# Substitution series for a nanobody against a Rhodococcus DUF732 protein

The target was a DUF732 domain-containing protein from Rhodococcus.

Target sequence: MAIVLGVMFLSACGSDDSAAPEATPTTTAAPTTTKKLTGDDLFVQELRNGGIFPTTSQVPLLTPLARQTCSALASTTLPDDQKFDKMVELSMILGAGKNIFDNQVTAEAYMKASIAAYCPQYLALIPA

Starting nanobody, numbered sequentially rather than by an antibody scheme: QLQLQESGPGLVKPSETLSLTCTVSGGPVISWLYLWGWIRQPPGKGLEWIGHIFLGSSASYNPSLENRVTISVDTSKNQFSLKLSSVTAADTAVYYCARVHIETKRIDHRGQGTLVTVSS

Nothing here was measured experimentally; all structures and binding effects were computational predictions.

## Design 1: Ser57 to Gly

With Ser57 changed to Gly, the nanobody fell far below the starting design in predicted binding. This CDR2 serine had only grazed target Gly97, yet the variant could not be placed reliably on the target. So slight a contact did not explain the loss, though glycine may have made the loop too flexible. The starting design remained the incumbent.

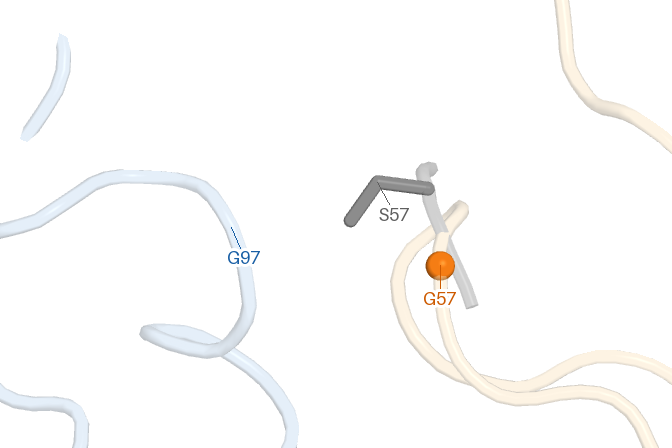
Ser57 to Gly near target Gly97, with the old side chain in gray, the new residue in orange and target residues in blue. In every panel, a dashed line is a polar contact in that particular model; the text follows the consensus of the predictions, so the two can differ.

## Design 2: Glu103 to Gln

The Glu103 to Gln variant was predicted to bind much worse than the incumbent. In CDR3, Glu103 had hydrogen-bonded to target Thr76 and Thr77, including the backbone of Thr77, and rested against Thr76. With glutamine, no dependable binding pose emerged. Glutamine has nearly the same shape but no charge, which suggested that the carboxylate mattered beside this target loop. Glu103 was kept.

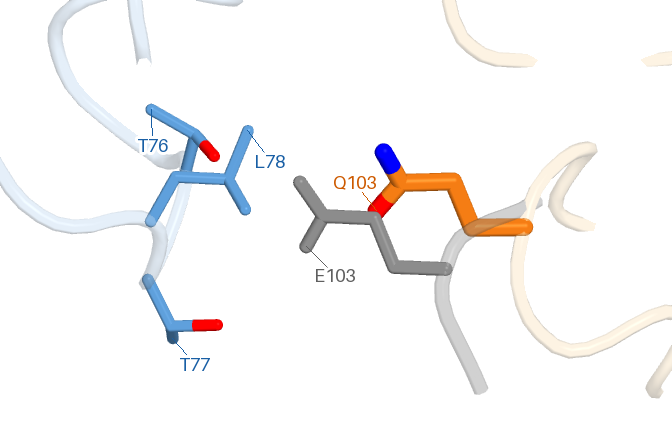
Glu103 to Gln beside target Thr76, Thr77 and Leu78.

## Design 3: Glu103 to Val

Changing Glu103 to Val sharply reduced predicted binding. The modelled complex was again uncertain, and the substitution was dropped. Short and nonpolar, a valine side chain could not supply the hydrogen bonds that glutamate had made to target Thr76 and Thr77, a likely reason for the loss.

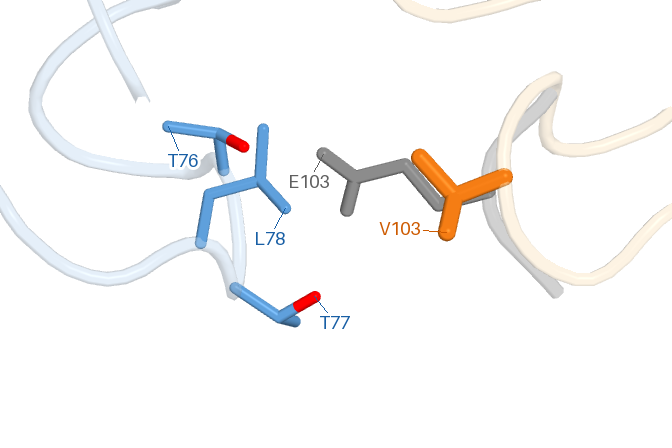
Glu103 to Val, overlaid near target Thr76, Thr77 and Leu78.

## Design 4: Pro28 to Ser

For Pro28 to Ser, the predicted outcome was essentially no change in affinity. Proline and serine alike only brushed target Gln68 from this CDR1 position, while binder Leu33 picked up a contact with target Ala72. The proline ring apparently contributed little at this edge of the interface. The incumbent stayed, and Pro28 with it.

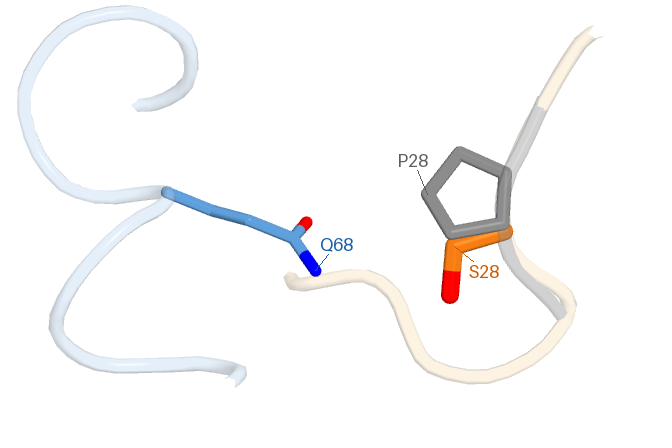
Pro28 to Ser beside target Gln68.

## Design 5: Ile30 to Trp

The design carrying Ile30 to Trp underperformed the incumbent by a wide margin in the predictions. Ile30 of CDR1 had lain against target Leu65 while its backbone hydrogen-bonded to target Gln68. The tryptophan variant had no well-defined placement and was set aside. Its broad, rigid ring may have been a poor fit where the binder's backbone ran close to the target helix.

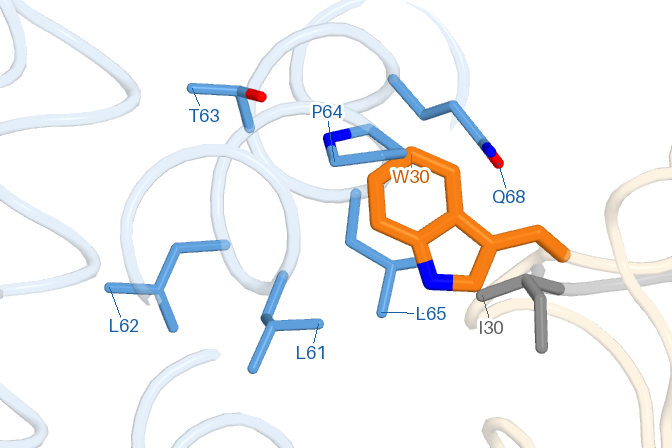
Ile30 to Trp, overlaid near target Leu61 through Leu65 and Gln68.

## Design 6: Leu33 to Trp

The Leu33 to Trp variant was predicted to bind the target better. Leucine at this CDR1 position had contacted only target Ser75. Tryptophan hydrogen-bonded to the backbone of target Ala72 and nestled against Ala72, Thr76, Leu78, Lys86, Met87 and Leu90. The indole, with its wide nonpolar face and NH donor, probably filled a space that leucine could not span.

Elsewhere, binder Ile102 gained contact with target Leu90, and binder Ile30 lost its packing against target Leu65. Binder Glu103 gave up its packing against target Thr76 and its bond to the Thr77 backbone. The design became the incumbent despite those losses, and Trp33 was carried forward.

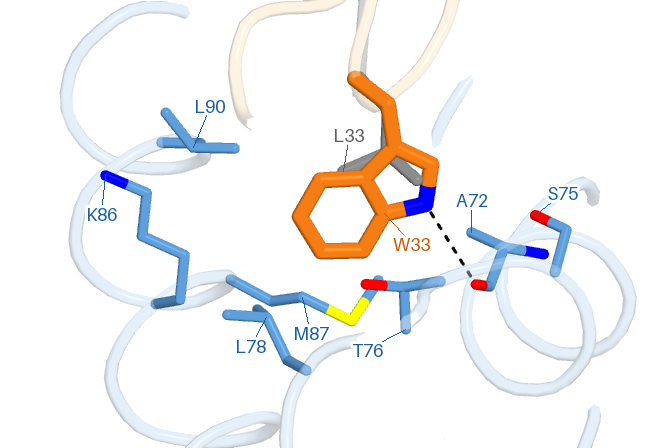
Leu33 to Trp, overlaid among target Ala72, Ser75, Thr76, Leu78, Lys86, Met87 and Leu90.

## Design 7: Trp32 to Ile

Changing Trp32 to Ile cut predicted binding severely. This CDR1 tryptophan had hydrogen-bonded to the backbone of target Leu65 and sat among Leu65, Gln68, Ala72, Met87, Leu90, Ser91, Tyr110 and Met111. Without it, no credible pose was found. Isoleucine was presumably too small for that largely hydrophobic pocket, and its side chain offered no hydrogen-bond donor. Trp32 stayed.

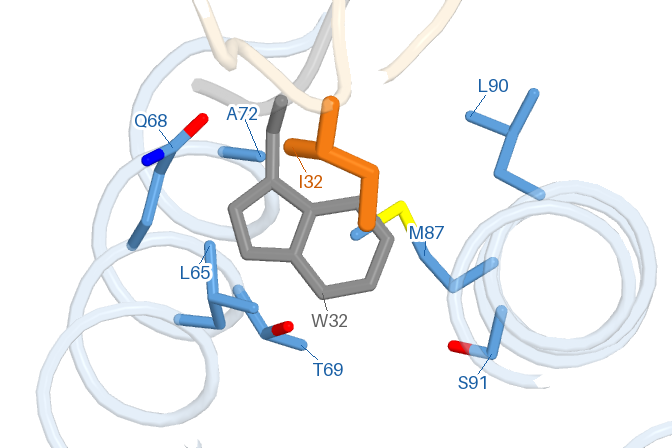
Trp32 to Ile among target Leu65, Gln68, Thr69, Ala72, Met87, Leu90 and Ser91.

## Design 8: Ser57 to Lys

For Ser57 to Lys, the computed outcome was a large loss of affinity. Serine had made only glancing contact with target Ile93 and Gly97 in the incumbent. Lysine reached target Leu94 and hydrogen-bonded to the Ala96 backbone, but brought its positive charge close to target Lys98. The nanobody shifted, and its Ile102 came off target Leu90.

Charge repulsion and the altered pose may have outweighed the new contacts. Together with the glycine result, this suggested a position that needed a small residue without extra backbone freedom. Ser57 was retained.

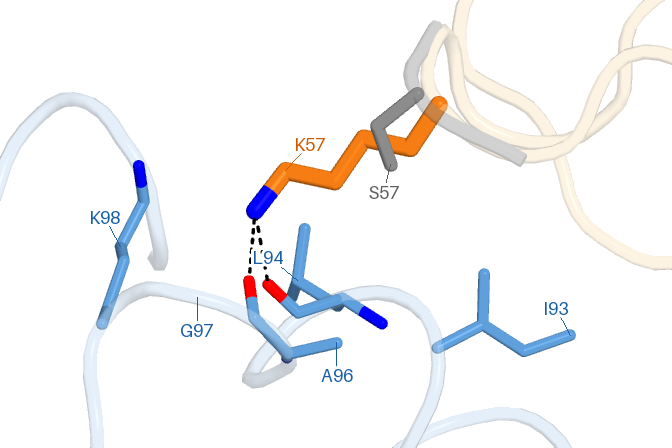
Ser57 to Lys near target Ile93, Leu94, Ala96, Gly97 and Lys98.

## Design 9: Phe54 to Leu

With Phe54 changed to Leu, the design outperformed the incumbent in predicted binding. The CDR2 phenylalanine had touched target Leu90 and Ile93, whereas leucine kept only Leu90. Binder Leu55 exchanged its contact with target Leu94 for one with Leu90, and binder Trp32 lost its contact with target Ser91.

The contacts alone did not account for the gain, although a smaller side chain may have let CDR2 settle more comfortably against the helix. Leu54 joined Trp33 in the new incumbent.

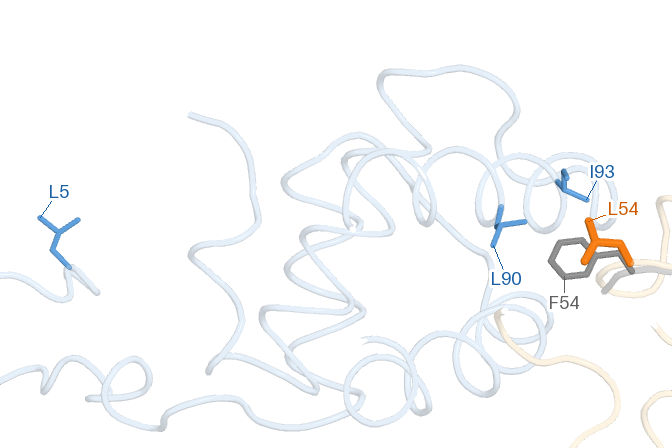
Phe54 to Leu with target Leu5, Leu90 and Ile93.

## Design 10: Ile30 to His

The Ile30 to His variant was expected to bind far more weakly. In the incumbent, Ile30 again leaned on target Leu65 and held its backbone hydrogen bond to target Gln68. With histidine, the binding geometry was unresolved. Both aromatic replacements had now fared poorly, which pointed to a preference for an aliphatic side chain beside Leu65. Ile30 was kept.

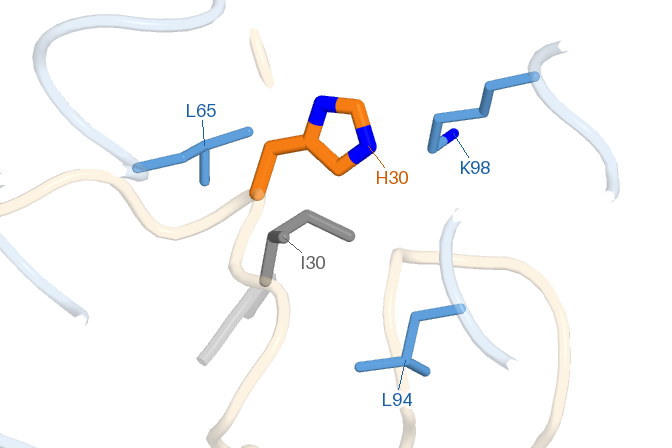
Ile30 to His with target Leu65, Leu94 and Lys98.

## Design 11: Ser31 to Tyr

Changing Ser31 to Tyr greatly weakened modelled binding. This CDR1 serine had only skimmed target Leu65 and Gln68. Tyrosine pressed against target Gln68 and Ser71, and hydrogen-bonded to Ser71 and to the backbones of Ser71 and Ala72. The nanobody moved on the target, and its Leu54 gained contact with target Ile93.

Making room for the ring may have displaced the binder from a better arrangement, at a cost the added bonds did not repay. The incumbent was unchanged.

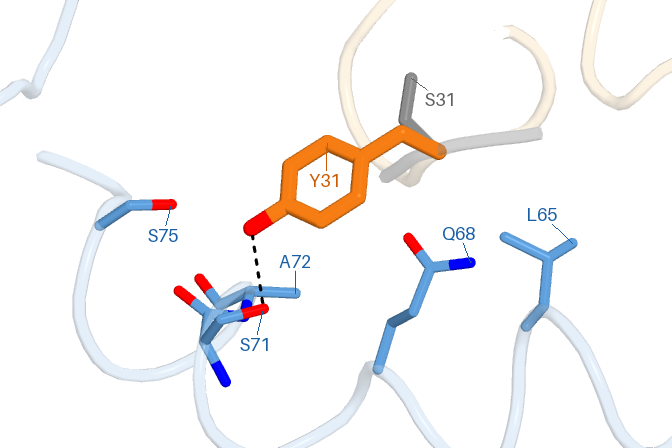
Ser31 to Tyr, overlaid near target Leu65, Gln68, Ser71, Ala72 and Ser75.

## Design 12: Glu103 to Ala

For Glu103 to Ala, the prediction was a steep drop in affinity. The incumbent's glutamate had hydrogen-bonded to target Thr76 and Thr77, and the alanine variant yielded no trustworthy complex. Glutamine, valine and alanine differ in size and polarity, but all removed the negative charge, making that the most plausible common cause. Glu103 remained.

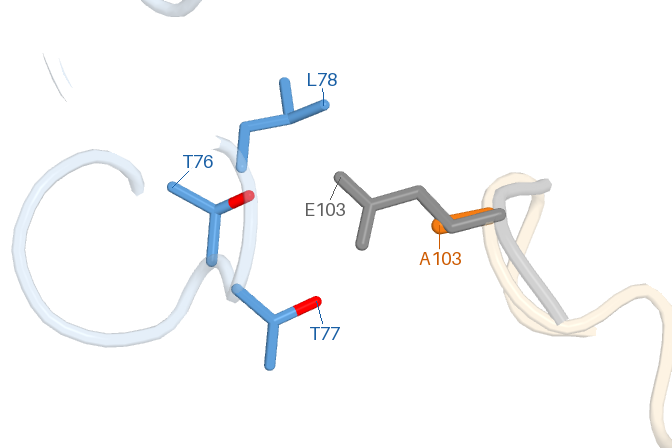
Glu103 to Ala, overlaid near target Thr76, Thr77 and Leu78.

## Design 13: Leu55 to Val

The design carrying Leu55 to Val trailed far behind the incumbent in predicted binding. Leu55 of CDR2 had packed against target Leu65, Leu90 and Ile93, while valine made only faint contact with Ile93 and Leu94. Binder Trp32 gained contacts with target Ser91 and Leu94, and binder Leu54 switched from target Leu90 to Ile93. Valine, shorter and branched next to the backbone, seemed unable to reach into the same hydrophobic patch. It was not adopted.

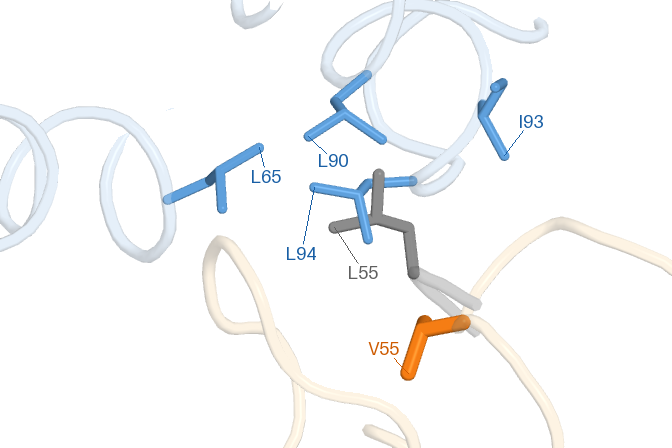
Leu55 to Val near target Leu65, Leu90, Ile93 and Leu94.

## Design 14: Ser31 to Thr

The Ser31 to Thr variant was predicted to bind more tightly. Where serine had scarcely met target Leu65 and Gln68, threonine formed a hydrogen bond to Gln68. Its extra methyl group may have held the hydroxyl in a useful orientation without the bulk of tyrosine. Thr31 was carried into the new incumbent alongside Trp33 and Leu54.

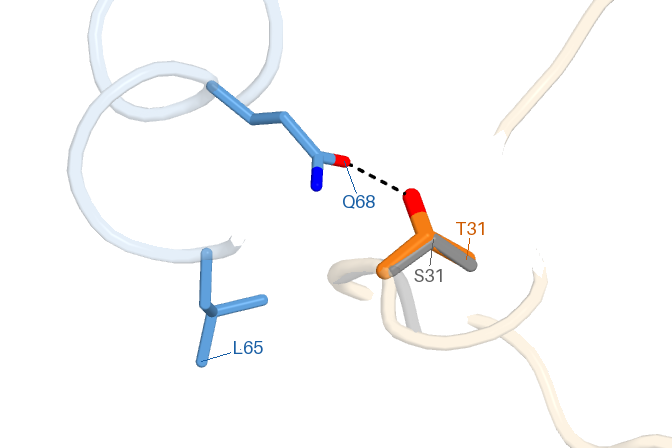
Ser31 to Thr beside target Leu65 and Gln68.

## Design 15: Leu55 to Ile

Changing Leu55 to Ile strongly reduced predicted binding. Leucine's packing against target Leu65, Leu90 and Ile93 gave way to marginal contact with Ile93 and Leu94. Binder Trp32 gained contacts with target Ser91 and Leu94. Binder Glu103 gained a hydrogen bond to target Thr76 but lost the salt bridge to target Lys86 that it made in the incumbent.

Isoleucine matches leucine in size yet behaved like valine, so branching next to the backbone was the likelier problem in both variants. Leu55 was retained.

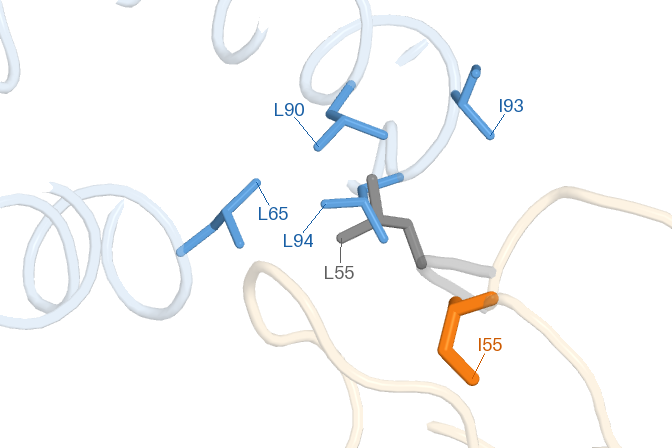
Leu55 to Ile near target Leu65, Leu90, Ile93 and Leu94.

## The final design

Design 14 was the best overall. It combined Ser31 to Thr, Leu33 to Trp and Phe54 to Leu, had a confidently modelled interface, and was predicted to bind far better than the starting nanobody.

Final sequence: QLQLQESGPGLVKPSETLSLTCTVSGGPVITWWYLWGWIRQPPGKGLEWIGHILLGSSASYNPSLENRVTISVDTSKNQFSLKLSSVTAADTAVYYCARVHIETKRIDHRGQGTLVTVSS

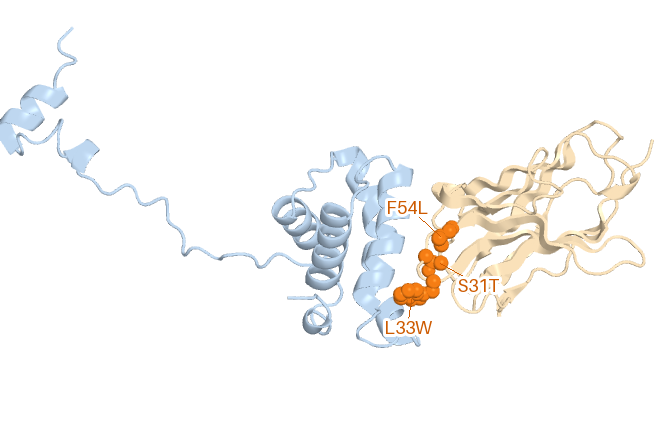
The whole final complex, with the target in pale blue, the binder in pale orange and the side chains that differ from the start as orange spheres.

## What the predictions favored

The predictions favored two adjacent CDR1 tryptophans on this mostly helical site. Binder Trp32 occupied the pocket around target Leu65, Met87, Tyr110 and Met111, while binder Trp33 spanned from target Ala72 to Lys86 and Leu90. Each paired broad packing with a hydrogen bond to the target's backbone. Beside them, the preferred residues were an aliphatic Ile30 against target Leu65 and a small, hydroxyl-bearing Thr31 bonded to target Gln68.

In CDR2, leucines were favored at positions 54 and 55, on the hydrophobic surface around target Leu90, with serine at 57. In CDR3, the preference was for a negatively charged Glu103, which bonded to target Thr76 and Thr77 in earlier models and paired with target Lys86 in the final one.

The predictions argued against aromatic rings at binder position 30, a bulky tyrosine at 31, a smaller residue at 32, beta-branched side chains at 55, glycine or lysine at 57, and loss of the charge at 103. Added contacts were not enough in themselves: Lys57 and Tyr31 both made new ones, but each shifted the pose and was predicted to bind far worse.